Scientist: The target is a DUF503 domain-containing protein from an unclassified Candidatus Omnitrophota.
Target sequence: MIVGVLHVDLHLPFAQSLKDKRSVLKSLKDQLHNRFHIAVAEDDANVKWQRAALGIAALGGDRVTVERCFQQIVEWLDTNRFIELIRVEQEWR
Starting binder sequence: PEYEKNPLYRRYKERIQELAARFRELAERVNSEEAKALAEEFRAAVGEILSDIKRDAEEEGVDEDILQGLLLVVMDEAGGVLKEIKAVAAQ
All the structures and binding outcomes we discuss are computed predictions, and none has been measured. First mutant: L71A, on the binder's helix 3. How does it compare with the starting design?

Colleague: It is predicted to bind far worse, so the starting design stays the best design so far. L71 itself makes only a marginal contact with the target's D20, and A71 makes none that lasts. The larger losses are elsewhere: binder residues S51 and K54 no longer hydrogen-bond to the target's Q16. Perhaps the smaller side chain loosens how the binder's helices sit, but the contacts alone don't settle it.

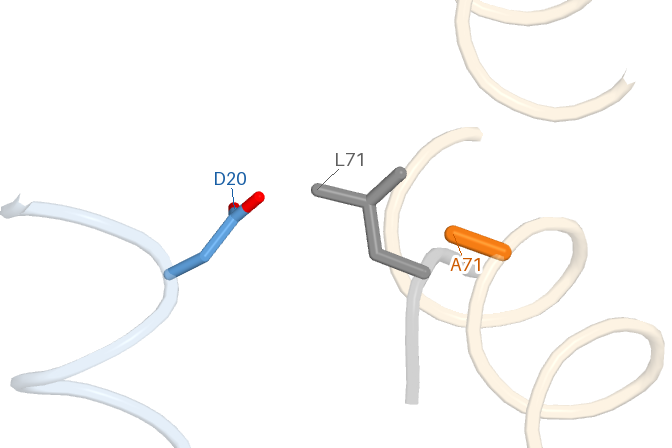
L71A beside the target's D20, with the old side chain gray, the new one orange and the target residue blue. Throughout, dashed lines are the polar contacts of just the one model drawn; the discussion ignores those that don't recur across predictions.

Scientist: Next, three replacements on that same starting design: K54N on helix 2, with D76E and K86Y on helix 3.

Colleague: Predicted affinity decreases sharply, and none of the three is kept. Before, K54 hydrogen-bonds to Q16 and forms a salt bridge with D20, D76 pairs with the target's R81, and K86 pairs with its E84. In the mutant the binder is modelled in a different place, where N54 grazes the target's two ends and Y86 lies against D43, D44 and A45. Two positive charges that had acidic partners are gone, which may matter, but the replacements can't be separated here.

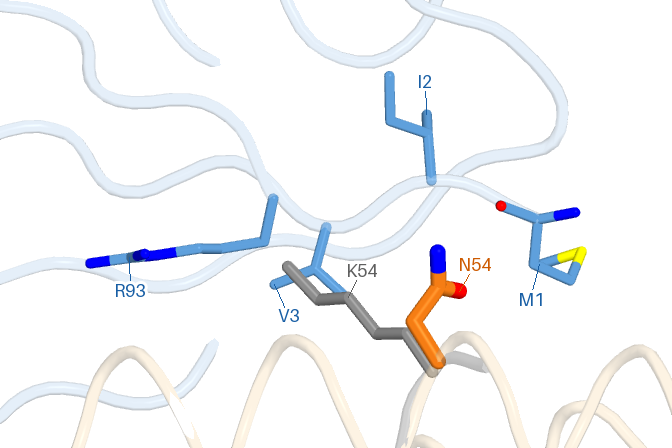
K54N near the target's M1, I2, V3 and R93, with the old binder laid onto the new pose.

Scientist: What about M75E alone, in the middle of helix 3?

Colleague: That is predicted to diminish binding severely, so M75 stays. M75 rests against two aromatic residues of the target, F14 and F82. E75 still touches both, yet R43 loses its contact with F14 and D76 loses its contact with F82. A likely reason is that a charged side chain is a poor neighbor for two aromatic rings.

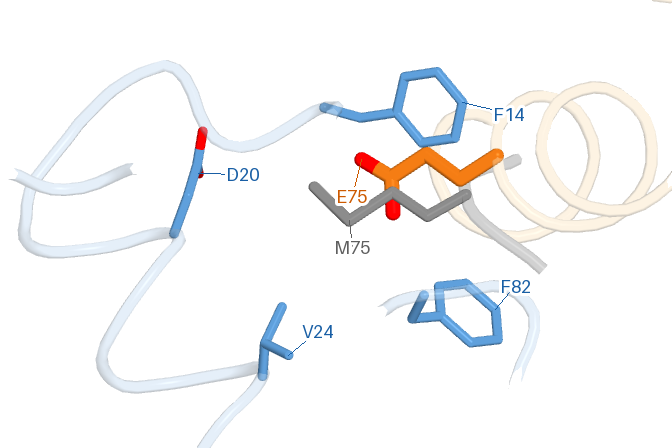
M75E with the target's F14, D20, V24 and F82.

Scientist: Then S51K + K54S on helix 2, together with E64Q on helix 3?

Colleague: This mutant is predicted to bind far worse than the best design so far, which is still the starting one. There, S51 and K54 hydrogen-bond to Q16, K54 also pairs with D20, and E64 pairs with the target's K19. With the replacements, the model finds no placement it can trust, so no new contacts can be read. Two charge pairs lose their binder half, a plausible cause, though not one that can be pinned to a single position.

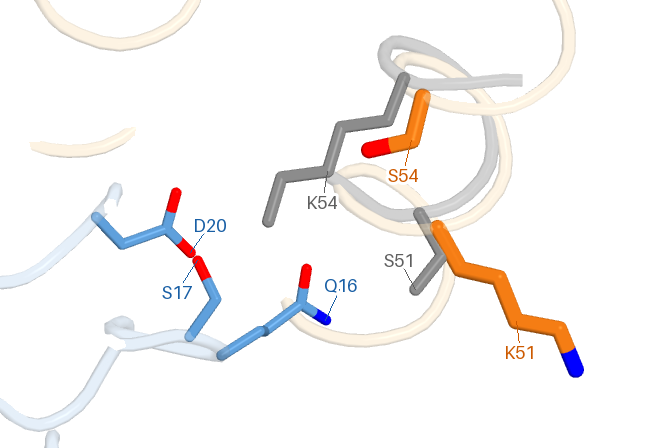
S51K and K54S near the target's Q16, S17 and D20, with the mutant laid onto the earlier design's pose.

Scientist: The same three positions again, now with S51D + K54R + E64D.

Colleague: Predicted affinity decreases, though less drastically, and the starting design is kept. The listed contacts survive: D51 and R54 still hydrogen-bond to Q16, R54 still pairs with D20, and D64 with K19. What shifts is L50, which leaves F14 for Q16. Losing that greasy contact may contribute, but preserved charge pairs clearly don't guarantee a preserved prediction.

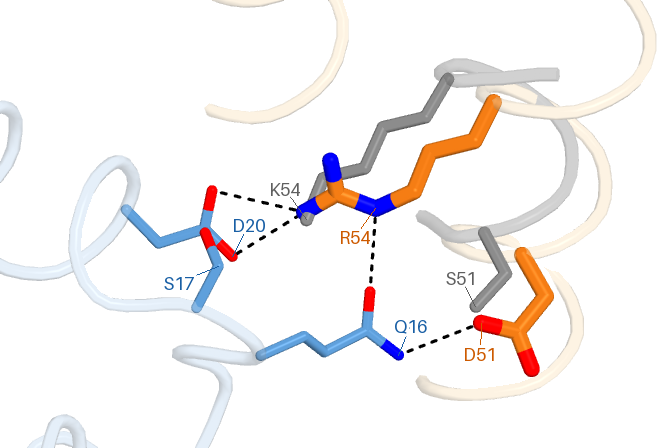
S51D and K54R with the target's Q16, S17 and D20.

Scientist: Now three on helix 3: L72P + L82M + K86R.

Colleague: Binding is predicted to be much worse, and nothing carries forward. L72 had rested on F82, L82 on P13 and F14, and K86 had paired with E84. The mutant is modelled elsewhere on the target, with P72 against A39, M82 against D43 and R86 near D43 and A45. Proline tends to disrupt helices, so L72P is a natural suspect, but the three came together.

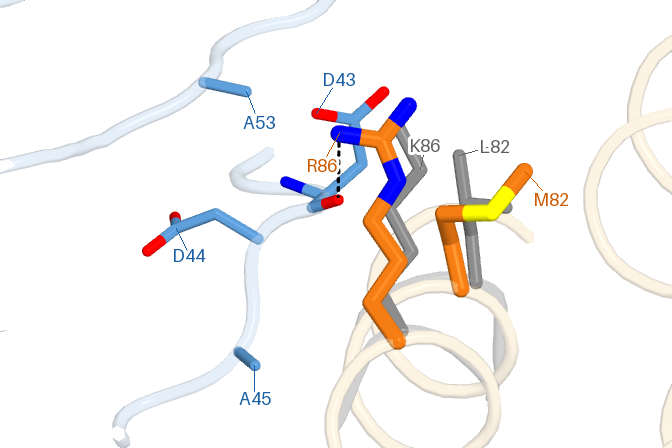
L82M and K86R near the target's D43, D44, A45 and A53, with the old binder laid onto the new pose.

Scientist: D76E by itself, on helix 3?

Colleague: This one is predicted to bind better, so D76E is carried forward and defines the best design so far. D76 forms a salt bridge with R81 and touches F82. E76 lies against both residues, without a listed salt bridge, while L72 picks up a contact with the target's V24. The longer side chain may allow a closer fit overall, though losing a charge pair makes that a tentative reading.

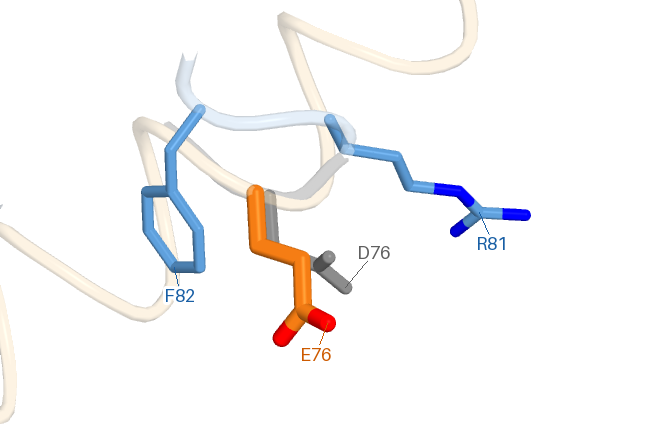
D76E with the target's R81 and F82.

Scientist: On top of D76E, then: Q68E + K83T + K86R, all on helix 3.

Colleague: The mutant is predicted to bind worse than the best design so far, and is dropped. E68 keeps the hydrogen bond Q68 made to the target's S23, and R86 keeps the salt bridge to E84. The clear loss is at 83: K83 lies against T79 and N80 and hydrogen-bonds to the backbone of N80 and I83, whereas T83 has no steady contact. Threonine is probably too short to replace lysine there, although Q68E could also contribute.

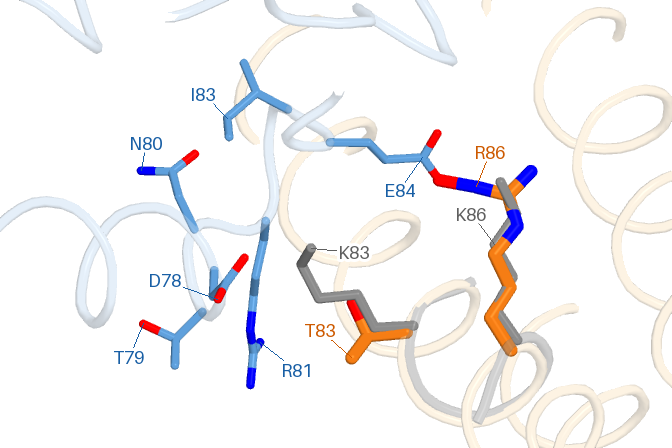
K83T and K86R with the target's D78, T79, N80, R81, I83 and E84.

Scientist: And K86R on its own?

Colleague: Predicted affinity is essentially unchanged, so the best design so far keeps K86. Both side chains lie against E84 and form a salt bridge with it. Either positive charge seems to serve, which makes K86R an unlikely culprit in the previous mutant.

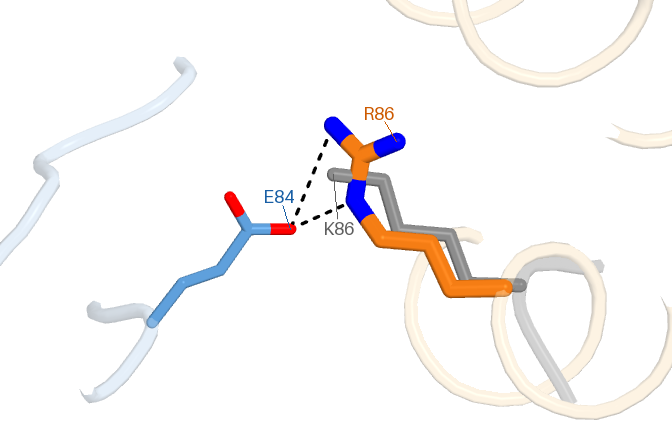
K86R with the target's E84.

Scientist: Next is K54Q on helix 2, plus Q68F and K86E on helix 3.

Colleague: That combination is predicted to diminish binding greatly, so the best design so far is unchanged. It gives up K54's salt bridge with D20, Q68's hydrogen bond to S23 and K86's salt bridge with E84, and the model offers no dependable pose in return. K86E would set a negative charge near the negative E84, a likely penalty, but the blame can't be divided among the three.

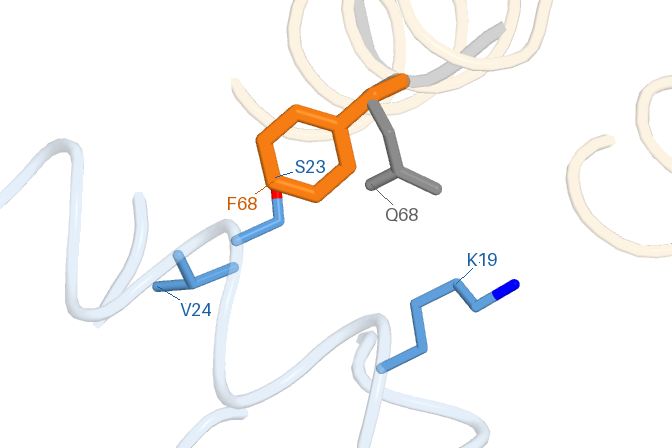
Q68F near the target's K19, S23 and V24, with the mutant laid onto the earlier design's pose.

Scientist: E64M, a single replacement on helix 3?

Colleague: It is predicted to bind far worse, and E64 stays. E64 touches K19 and forms a salt bridge with it. Methionine has no charge to offer that lysine, which probably explains much of the drop. The binder's placement becomes too uncertain to say what M64 does instead.

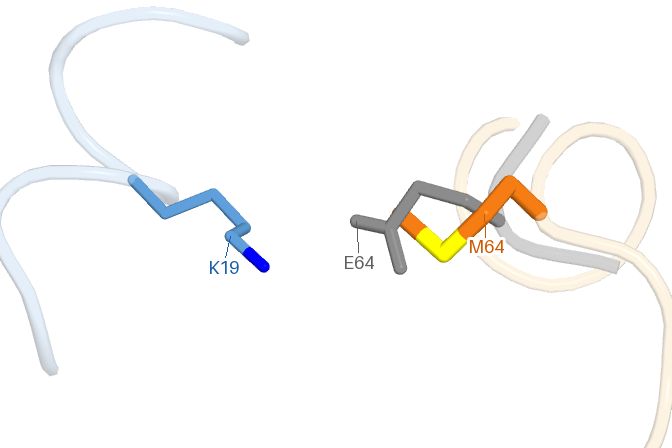
E64M near the target's K19, with the mutant laid onto the earlier design's pose.

Scientist: Then S51T on helix 2, with E64R + K83E on helix 3.

Colleague: Predicted affinity decreases steeply again, and the best design so far stands. S51's hydrogen bond to Q16, E64's salt bridge with K19 and K83's contacts with T79, N80 and I83 are all put at risk, and the modelled pose is unreliable. E64R would place like charges together at K19, a plausible problem, but this mutant doesn't isolate it.

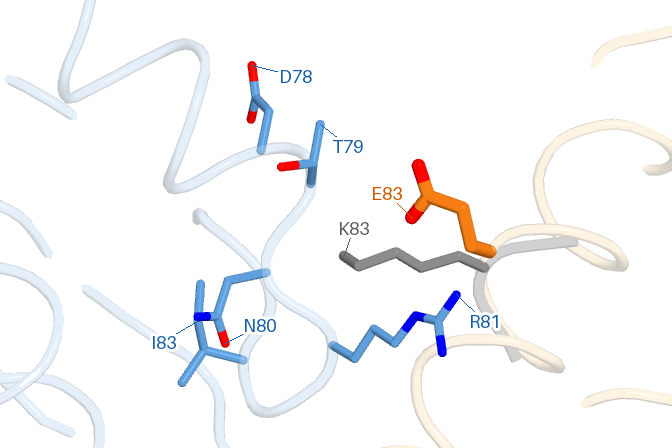
K83E near the target's D78, T79, N80, R81 and I83, with the mutant laid onto the earlier design's pose.

Scientist: G47A, on helix 2?

Colleague: No real change is predicted, and G47 is retained. Residue 47 hydrogen-bonds to Q16 through its own backbone, and A47 does the same. One extra methyl group appears to be tolerated.

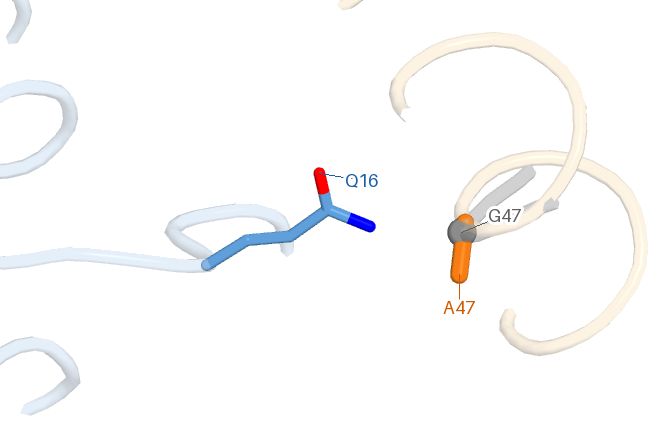
G47A with the target's Q16.

Scientist: M75E once more, this time on the design carrying E76.

Colleague: Here too it is predicted to bind far worse, so M75 remains. In this design M75 touches F14, D20 and F82. With E75, no trustworthy pose emerges. A negative charge suits neither the aromatic rings nor the acidic D20, which fits both attempts at this replacement.

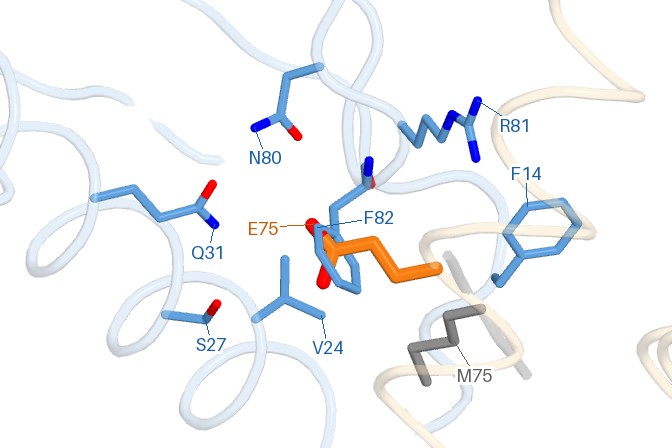
M75E near the target's F14, V24, S27, Q31, N80, R81 and F82, with the mutant laid onto the earlier design's pose.

Scientist: What does L72D do, one helix turn before M75?

Colleague: It is predicted to diminish binding strongly, and L72 is kept. L72 rests on V24 and F82. D72 still reaches F82 but loses V24, and M75 loses its contact with D20. A short, charged side chain is likely a poor match for that greasy surface.

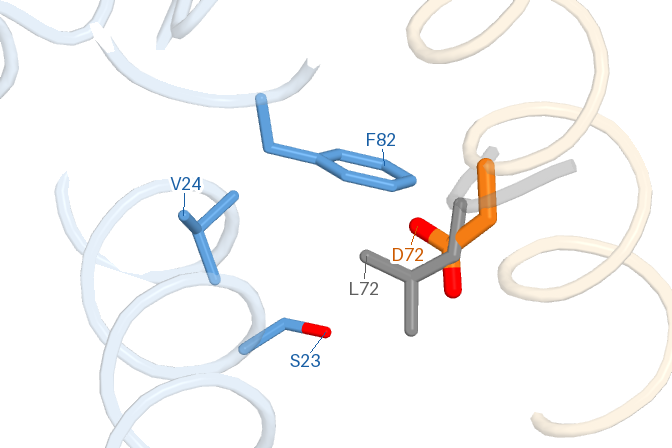
L72D with the target's S23, V24 and F82.

Scientist: Now Q68S + E76D + K83R on helix 3, which returns position 76 to aspartate.

Colleague: Predicted affinity increases, and all three are carried forward into a new best design so far. R83 hydrogen-bonds to the backbone of D78, N80 and I83, lies against R81, and adds a salt bridge with D78. D76 pairs with R81 and hydrogen-bonds with its backbone. In exchange, S68 hardly meets S23, and M75 loses F82. The added charge pairs may outweigh those losses, but no mutant shows which replacement helps.

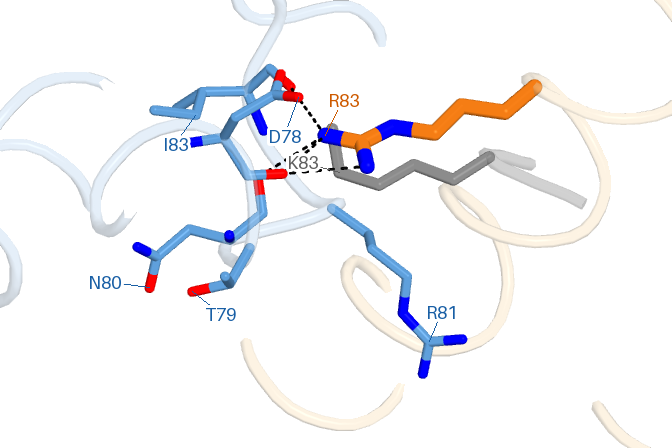
K83R with the target's D78, T79, N80, R81 and I83.

Scientist: On that design, M75L?

Colleague: It is predicted to bind far worse, so methionine stays. L75 still touches F14 but loses D20. Around it, L50 loses F14, L72 loses V24 and D76 loses F82. Leucine is greasy too, so polarity can't be the reason; its different shape may disturb the neighboring contacts.

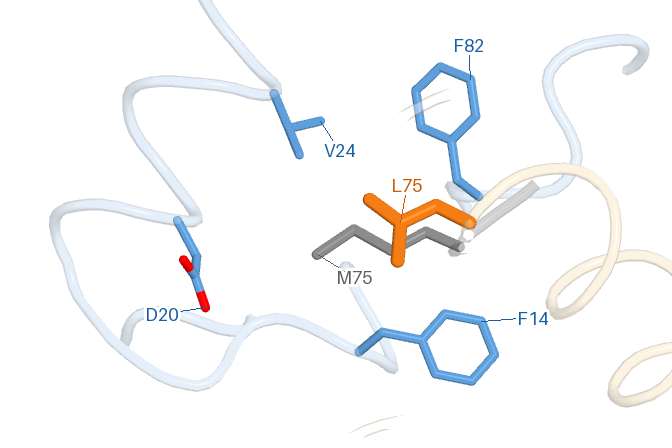
M75L with the target's F14, D20, V24 and F82.

Scientist: L82R, toward the end of helix 3?

Colleague: Predicted affinity stays about level, and L82 is kept. R82 still lies against P13 and F14, and it gains a salt bridge with E84. That extra pair brings no predicted benefit, perhaps because K86 already serves E84.

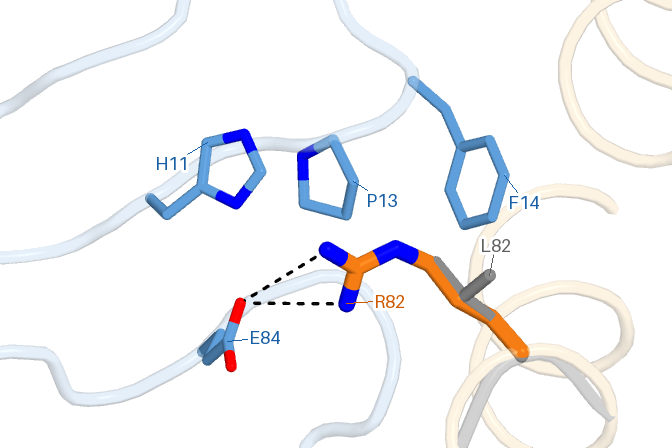
L82R with the target's H11, P13, F14 and E84.

Scientist: And S51R, on helix 2?

Colleague: It is predicted to bind about as well as the best design so far, which keeps S51. The hydrogen bond from S51 to Q16 disappears, and R51 only grazes that residue. K54 and the backbone of G47 still hold Q16, which may be why the loss costs so little.

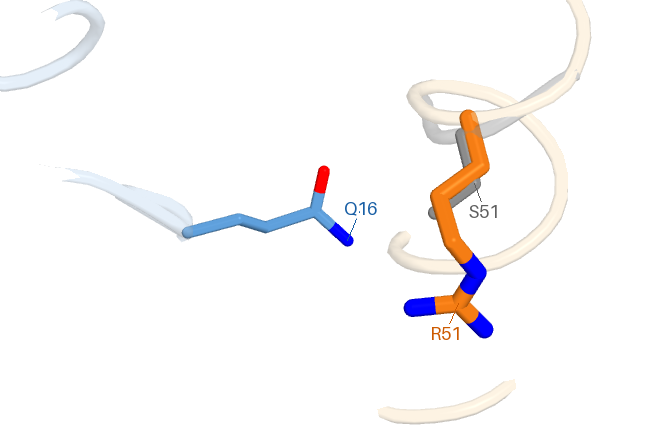
S51R with the target's Q16.

Scientist: Which design finishes as the overall best, and how does it differ from the start?

Colleague: The one made with Q68S + E76D + K83R. Since position 76 is aspartate again, it differs from the start only by Q68S + K83R, and it is predicted to bind better.
Final binder sequence: PEYEKNPLYRRYKERIQELAARFRELAERVNSEEAKALAEEFRAAVGEILSDIKRDAEEEGVDEDILSGLLLVVMDEAGGVLREIKAVAAQ

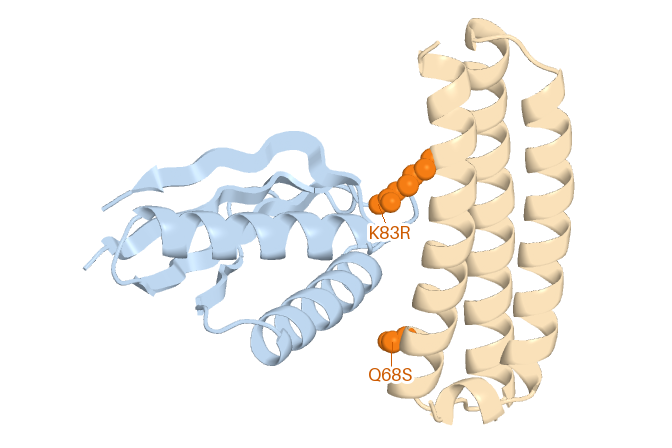
The whole final complex, with the target pale blue, the binder pale orange and the side chains that differ from the start shown as orange spheres.

Scientist: So what does this target want from a binder?

Colleague: The predictions favor a greasy center ringed by matched charges. At the center, M75 and L72 meet F14, V24 and F82. Keep methionine at 75, since both glutamate and leucine fare far worse, and avoid charge at 72. L71 also deserves keeping, though its contacts don't show why.

Around that center, position 64 needs an acid for K19: methionine alone is very costly. Glutamate is the safer acid, since aspartate appears only in a weaker combination. Position 76 also favors an acid, near R81; both aspartate and glutamate appear in improved designs. Position 86 wants a positive charge for E84, and lysine and arginine serve equally. At 83, a long, positive side chain looks best: arginine is part of the final gain, while threonine and glutamate appear only in losing combinations. K54, facing Q16 and D20, is worth keeping, but it was never tested alone.

Some positions are forgiving. G47A, S51R and L82R change little, so they offer room for variation more than a route to tighter predicted binding. What to avoid is uncharged or like-charged side chains opposite K19, and acidic ones among the aromatic rings.